Client: The target is a DUF1905 domain-containing protein: MIITFEAELWSWTARRADSWTFVSLPTDVSEEIRELPGPPRRGFGSLRVRVTVGDSTWATSIFPDKERSCYVLPVKRSIREAEAIEAGDVTTVRLELLD
The starting nanobody is: QVQLVESGGGLVQPGGSLRLSCAASGFTSTTWKVEAMGWFRQAPGQGLEAVAAIFIDFPLTYYADSVKGRFTISRDNSKNTLYLQMNSLRAEDTAVYYCAAEEYSLVNPGLILVYWGQGTLVTVSS

Structure prediction before any mutation:
């Protein structure tokens, strides 16, 4: 399954020294992913994905976030630096489920 | 070899509390990475239910709706120990509780392995 959407980067600032940067998958995209046919998923609800933003492609996971009623996708610093994007920017995300 | 050892199960009255512990060791692979640690449970005649999880690299947790507000997951990074604090226990919480760890492959990025403890029985009964 391959999905393309636009999303705004947002930051989580915790007591740890690190900032965490995410995009939220749109609610309708998140529901579509949850409704995919298949066996009960192993594990805790995260899904392995291949992500393309600009010229960068990498493997990571999307995580369920019930507070936001969506999946969230972390965007690591090396990608943000390579693509010159930061929290508050809107970017186009291409996401392929590897499961 | 990854090993997960649970403790803290037992018999408790409704409304009581228990704290489960999971001692984890053996995460030495250079081609696998721990993504999540958490708890599953299986009541008699039921399938496995994911109860709670911590996602190691992110400030993200998961709780099943049936336990939200009553159970709290935590991790002591210095001791590689996972905890489940269970408060306001109910008869329907009776189950074998399994500690679990989820690793993904750095070589085959869609590949996941799940490691399981032996389980610890929690019985909530008058």
């Amino acid at each position: 399954m391959i999905i393309t959407f636009e999303a705004e980067l947002w930051s989580w600032t915790a007591r740890r020294a690190d900032s965490w940067t995410f995009v939220s998958l749109p609610t309708d995209v998140s529901e579509e992913i949850r409704e995919l046919p298949g066996p009960p998923r192993r594990g805790f609800g995260s899904l392995r994905v291949r992500v393309t933003v600009g010229d960068s492609t990498w493997a990571t996971s999307i995580f369920p976030d019930k507070e936001r009623s969506c999946y969230v996708l972390p965007v690591k610093r090396s990608i943000r630096e390579a693509e010159a994007i930061e929290a508050g920017d809107v970017t186009t995300v291409r996401l392929e489920l590897l499961d | 070899q990854v090993q997960l050892v649970e403790s803290g199960g037992g018999l408790v009255q409704p409304g009581g509390s228990l704290r489960l512990s999971c001692a984890a060791s053996g995460f030495t692979s250079t081609t696998w990475k721990v993504e999540a640690m958490g708890w599953f449970r299986q009541a008699p005649g039921q399938g496995l239910e994911a109860v709670a999880a911590i996602f190691i690299d992110f400030p993200l947790t998961y709780y099943a709706d049936s336990v939200k507000g009553r159970f709290t997951i935590s991790r002591d990074n210095s001791k590689n120990t996972l905890y489940l604090q269970m408060n306001s226990l109910r008869a329907e919480d009776t189950a074998v509780y399994y500690c679990a760890a989820e690793e993904y492959s750095l070589v085959n990025p869609g590949l996941i392995l799940v490691y399981w403890g032996q389980g610890t029985l929690v019985t909530v009964s008058s």

Consultant: All the structures and binding effects here come from computation rather than measurement.

Client: Numbering each chain sequentially, what does the binder mutation V114Y do in the first round?

Consultant: It is predicted to improve binding and becomes the parent, the best design so far. In CDR3, valine has no lasting target contact, whereas the longer tyrosine reaches target G43. Binder Y62 also meets target F44, and binder Y63 gains a backbone hydrogen bond to target K66, although binder E35 loses its salt bridge to target R48.

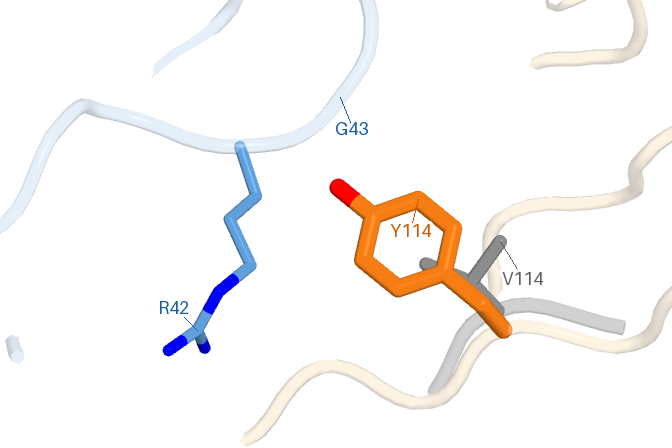
V114Y near target R42 and G43, with the old side chain gray, the new one orange and target residues blue. The close-ups each come from a single predicted structure, whose polar contacts are dashed; the text counts only contacts that most of the models share.

Client: What about L113R, next door in CDR3?

Consultant: This variant is superior by the score, so R113 is carried forward. Neither leucine nor arginine steadily touches the target. Binder E102 gains contact with target F44, which may be an indirect benefit, but the contacts offer no direct explanation.

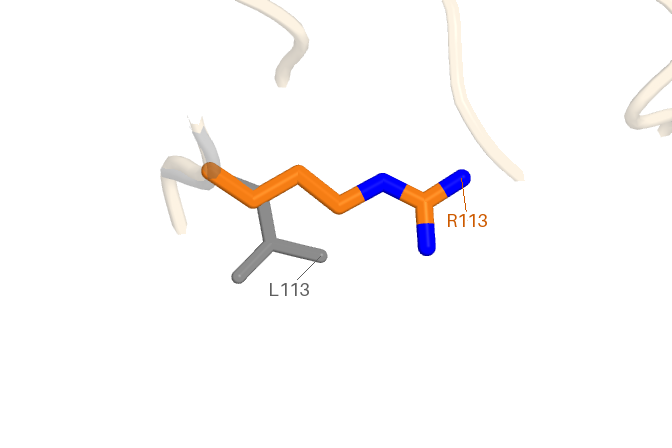
L113R, with no target residue close enough to be drawn.

Client: How does A53L fare in CDR2?

Consultant: It is a far poorer predicted binder, and the parent stays. Alanine rests against target F44, while the leucine variant cannot be placed reliably on the target. The branched side chain may fit badly beside that ring.

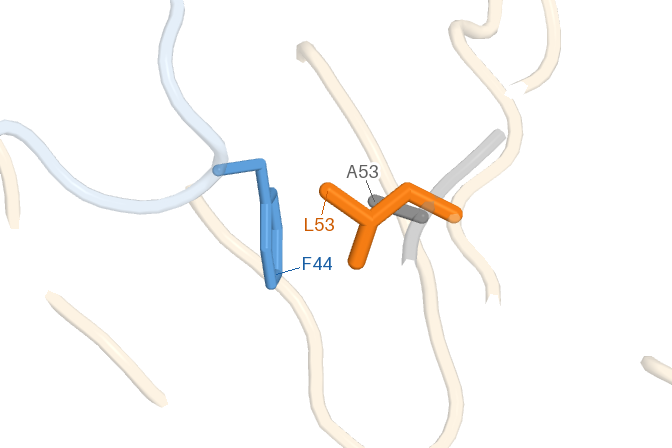
A53L beside target F44.

Client: And F58Y, in the same loop?

Consultant: It is expected to enhance affinity and joins the parent. Both rings nestle among target W20, F22, F63 and P74, a largely aromatic patch suited to an aromatic partner. The contacts are the same, so they do not reveal why the added hydroxyl helps.

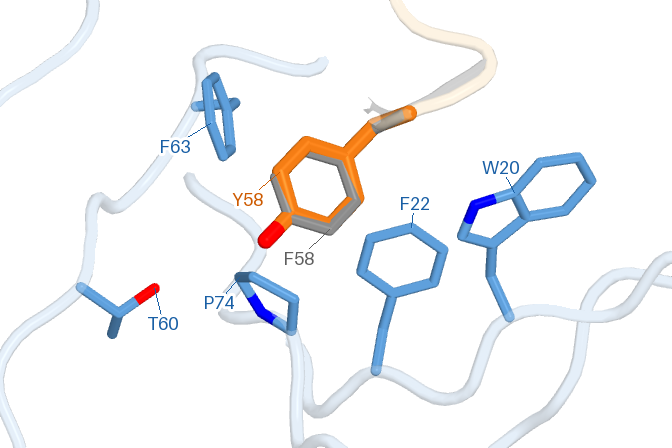
F58Y among target W20, F22, T60, F63 and P74.

Client: What happens with F55H, also in CDR2?

Consultant: Binding is predicted to be severely impaired, so F55 stays. Phenylalanine lies against target F44, S46 and F63, but histidine yields no dependable bound structure. Its smaller, more polar ring probably suits the two target phenylalanines less well.

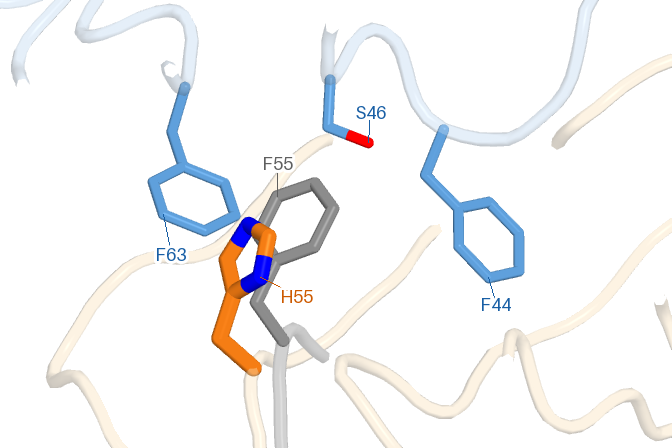
F55H with target F44, S46 and F63.

Client: What does the round with Y104D in CDR3 show?

Consultant: The variant is far inferior by the score and is dropped. Tyrosine leans on target R48, while aspartate forms salt bridges with target R42 and R48. However, R48 loses its salt bridge with binder E35, its backbone hydrogen bond with binder P109 and its contact with binder I112, which shifts to target R42. The new charge pairs apparently cannot replace that network.

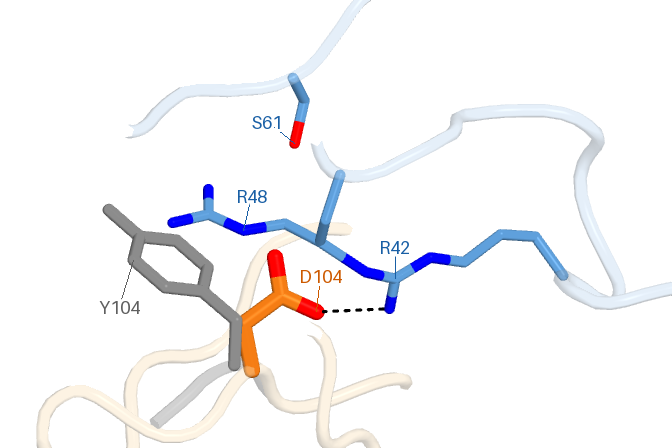
Y104D with target R42, R48 and S61.

Client: How about A50Y in the framework?

Consultant: It is expected to reduce affinity, so alanine remains. Both residues touch target F44, and tyrosine adds a hydrogen bond to its backbone. Yet binder Y62 trades target F44 for K66, and binder F55 loses target S46, suggesting that the bulky ring displaces its neighbours.

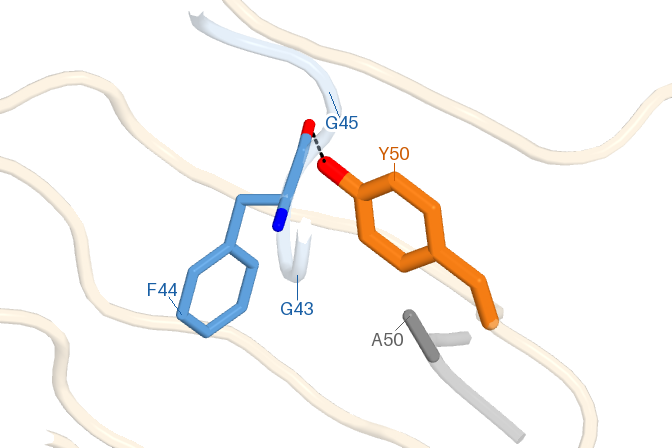
A50Y beside target G43, F44 and G45.

Client: Back in CDR3, what does Y114N do?

Consultant: Predicted binding is about the same, and the parent keeps tyrosine. Asparagine gives up the contact with target G43, and binder Y62 and E102 leave target F44, while binder F55 gains target P64. The G43 contact therefore seems dispensable in this parent.

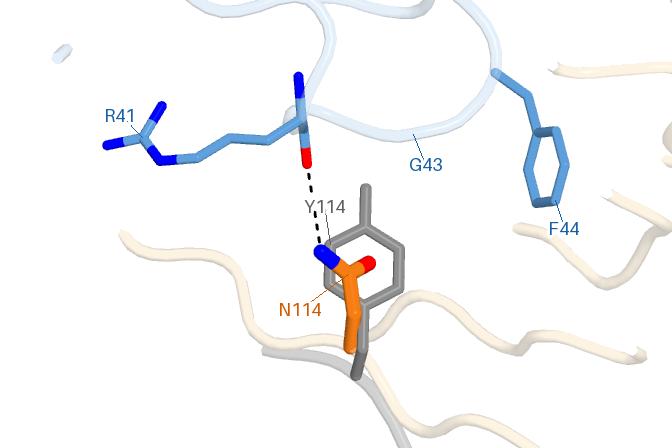
Y114N near target R41, G43 and F44.

Client: And E102Q in that loop?

Consultant: It is level with the parent by the score and is not adopted. Glutamine keeps glutamate's contact with target F44 and adds a hydrogen bond to target S46. Neither the charge nor the extra bond appears decisive.

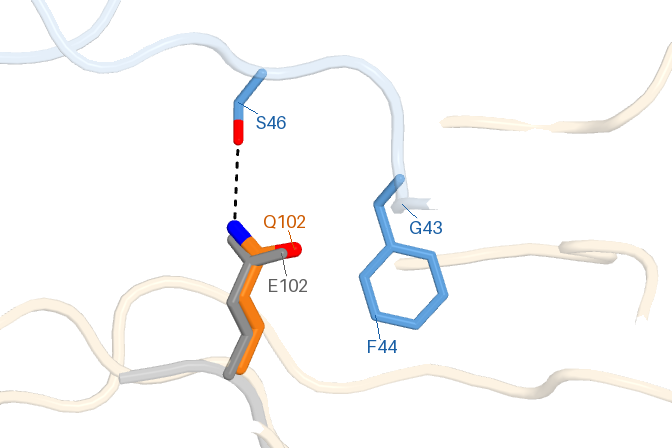
E102Q with target G43, F44 and S46.

Client: What comes of T31G in CDR1?

Consultant: Expected affinity hardly moves, so the parent stands. Neither threonine nor glycine holds a contact with the target. Binder P109 picks up target L98, without evident benefit.

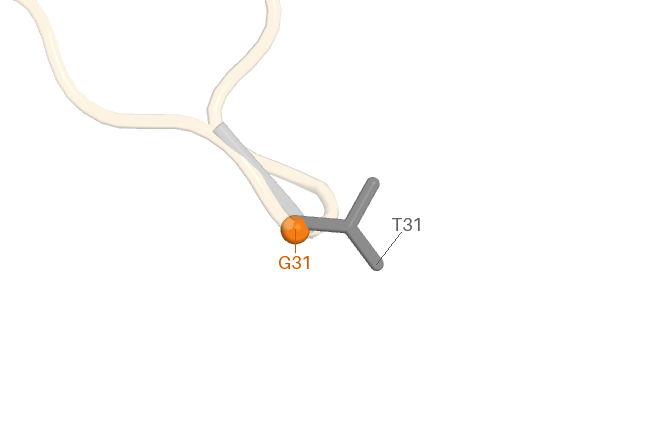
T31G, with no target residue near enough to show.

Client: What about L111I in CDR3?

Consultant: It is a comparable predicted binder, and leucine stays. Neither isomer consistently engages the target, which may be why moving the side chain's branch matters so little.

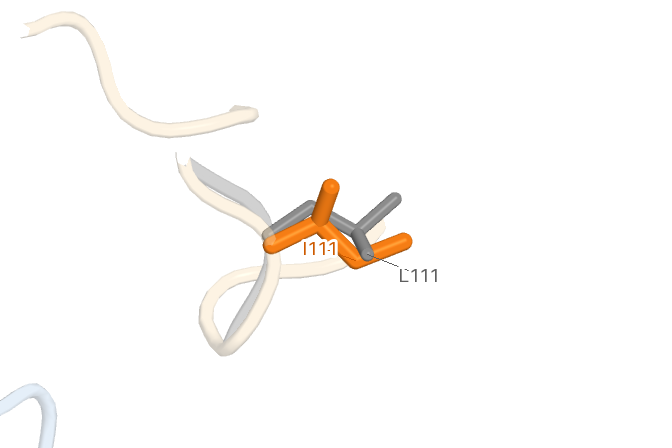
L111I, with no target residue within drawing range.

Client: Returning to CDR2, how does F55L fare?

Consultant: It is expected to reduce affinity sharply and is set aside. Where phenylalanine contacts target F44, S46 and F63, leucine leaves the binding arrangement uncertain. Being hydrophobic is apparently not enough without the broad, flat ring.

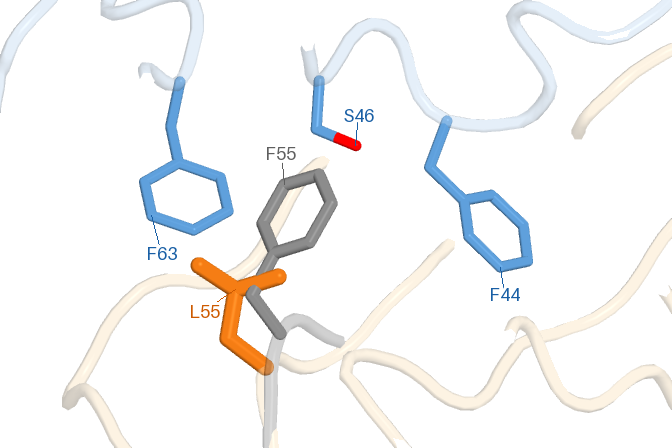
F55L with target F44, S46 and F63.

Client: And F55Y?

Consultant: Predicted binding is essentially unchanged, and F55 is retained. Tyrosine keeps target F63, hydrogen bonds to the backbone of target F44 and touches target P64, in place of packing against F44 and S46. Preserving the six-membered aromatic ring probably explains the tolerance.

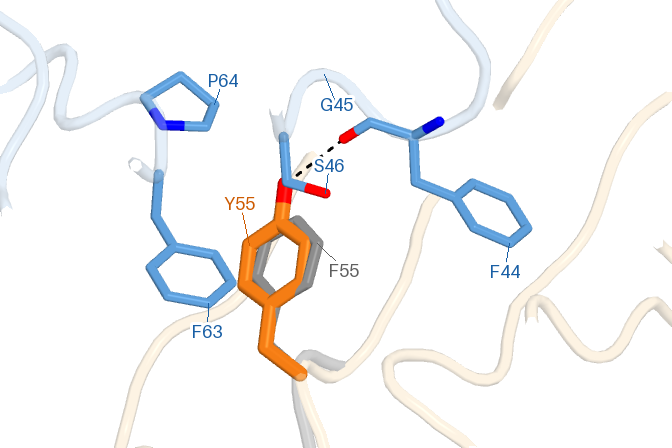
F55Y among target F44, G45, S46, F63 and P64.

Client: What does F55Q give?

Consultant: A much poorer predicted binder, which is not kept. Of phenylalanine's target partners, glutamine holds only F63, and binder A50 also loses target F44. A flexible amide seems a weak substitute for a ring against this nonpolar surface.

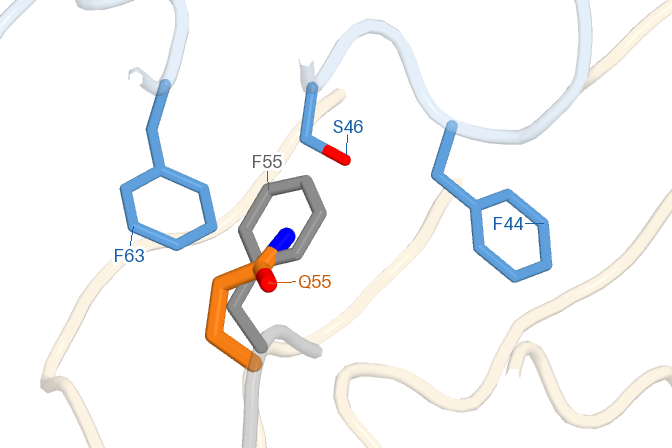
F55Q beside target F44, S46 and F63.

Client: How does the F55E round go?

Consultant: The mutation is predicted to impair binding greatly, leaving the parent in place. No trustworthy complex emerges, so glutamate's contacts are unknown. Burying a negative charge where the ring meets target F44 and F63 would likely be costly.

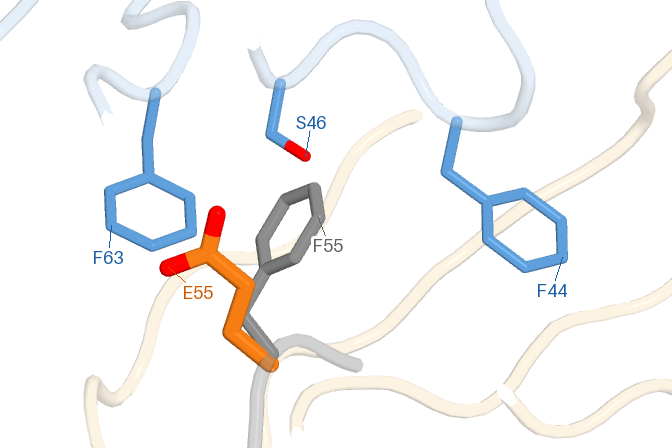
F55E laid onto the parent's pose, with target F44, S46 and F63.

Client: What about A53S, nearby in CDR2?

Consultant: By the score it is far inferior, so A53 stays. Serine still touches target F44 and adds a hydrogen bond to its backbone, while binder F55 gains target P64. But binder A50 and Y62 both lose F44, so even a small hydroxyl may disturb the packing around that ring.

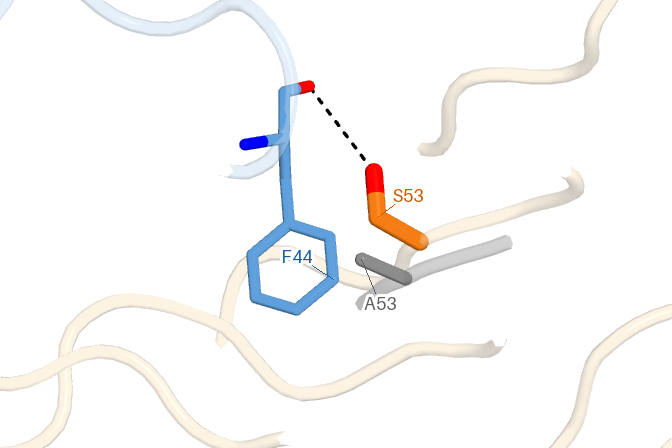
A53S next to target F44.

Client: And F55K?

Consultant: A large drop in affinity is expected, and the parent is unchanged. The lysine variant has no reliable placement to compare with phenylalanine's contacts. A positive charge seems no more suitable beside target F44 and F63 than a negative one.

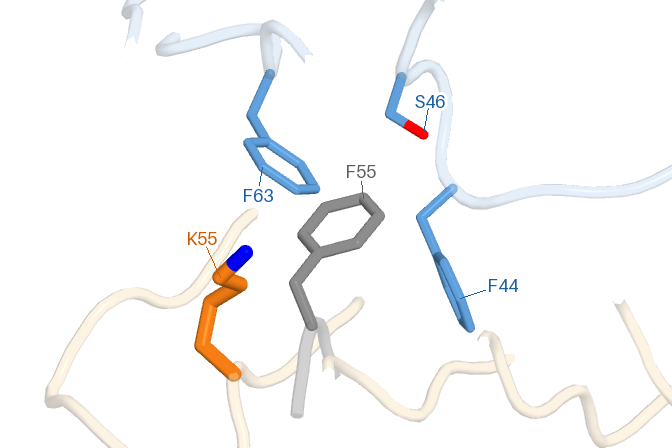
F55K with target F44, S46 and F63.

Client: What does A53H do?

Consultant: It makes a poorer predicted binder and is not carried forward. Histidine keeps alanine's contact with target F44 and hydrogen bonds to its backbone, but binder A50 and Y62 lose F44, and binder F40 loses target G43. The penalty is milder than with serine or leucine, so size alone cannot explain this position, and the contacts do not account for the order.

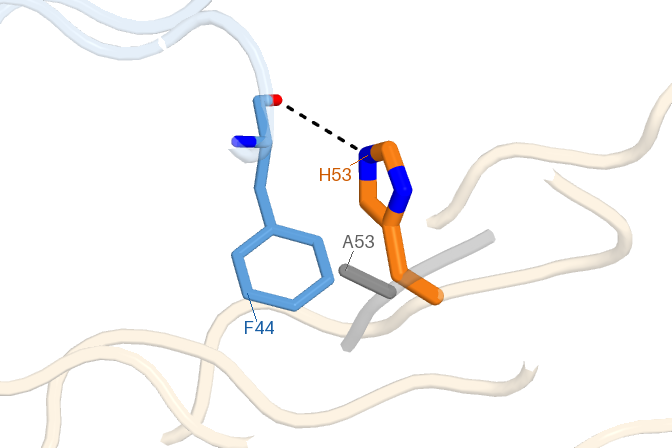
A53H beside target F44.

Client: Which design is best overall?

Consultant: The one combining V114Y, L113R and F58Y. It is a far better predicted binder than the start, and its interface is modelled with confidence.
Its sequence is: QVQLVESGGGLVQPGGSLRLSCAASGFTSTTWKVEAMGWFRQAPGQGLEAVAAIFIDYPLTYYADSVKGRFTISRDNSKNTLYLQMNSLRAEDTAVYYCAAEEYSLVNPGLIRYYWGQGTLVTVSS

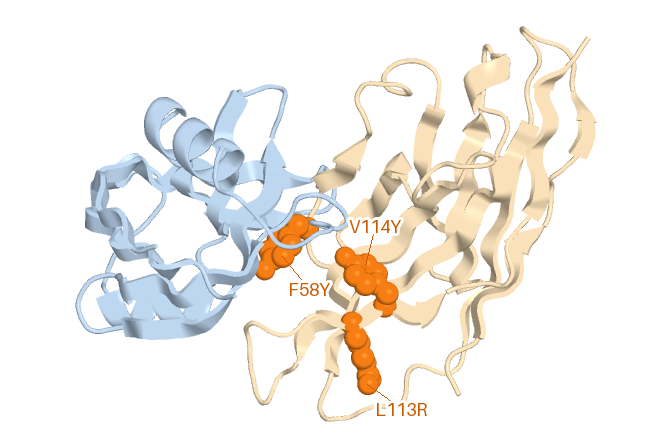
The whole final complex, with the target pale blue, the binder pale orange and the side chains that differ from the start as orange spheres.

Client: What does this target want from a binder?

Consultant: The predictions favor close, largely nonpolar packing around target F44, which is surrounded by binder A36, F40, A50, A53, F55, Y62 and E102. Alanine is the best residue tried at binder positions 50 and 53. Position 55, which also meets target F63, calls for phenylalanine or tyrosine. Binder Y58, P59 and L60 cover the aromatic patch that includes target W12, W20, F22 and F63, with tyrosine preferred over phenylalanine at 58.

On the polar side, the predictions favor keeping target R48 held by binder E35, Y104, P109 and I112, with tyrosine rather than aspartate at 104. Binder Y63 and D65 engage target K66, though no round tests them. In CDR3, arginine is favored over leucine at 113 without a direct contact, and tyrosine over valine at 114, where asparagine does about as well. Binder positions 31, 102 and 111 tolerate the mutations tried.

The models argue against charged, aliphatic or smaller polar residues at 55, and against replacing the alanines at 50 and 53. They also argue against adding a hydrogen bond or salt bridge at the expense of the existing contacts around target F44 and R48.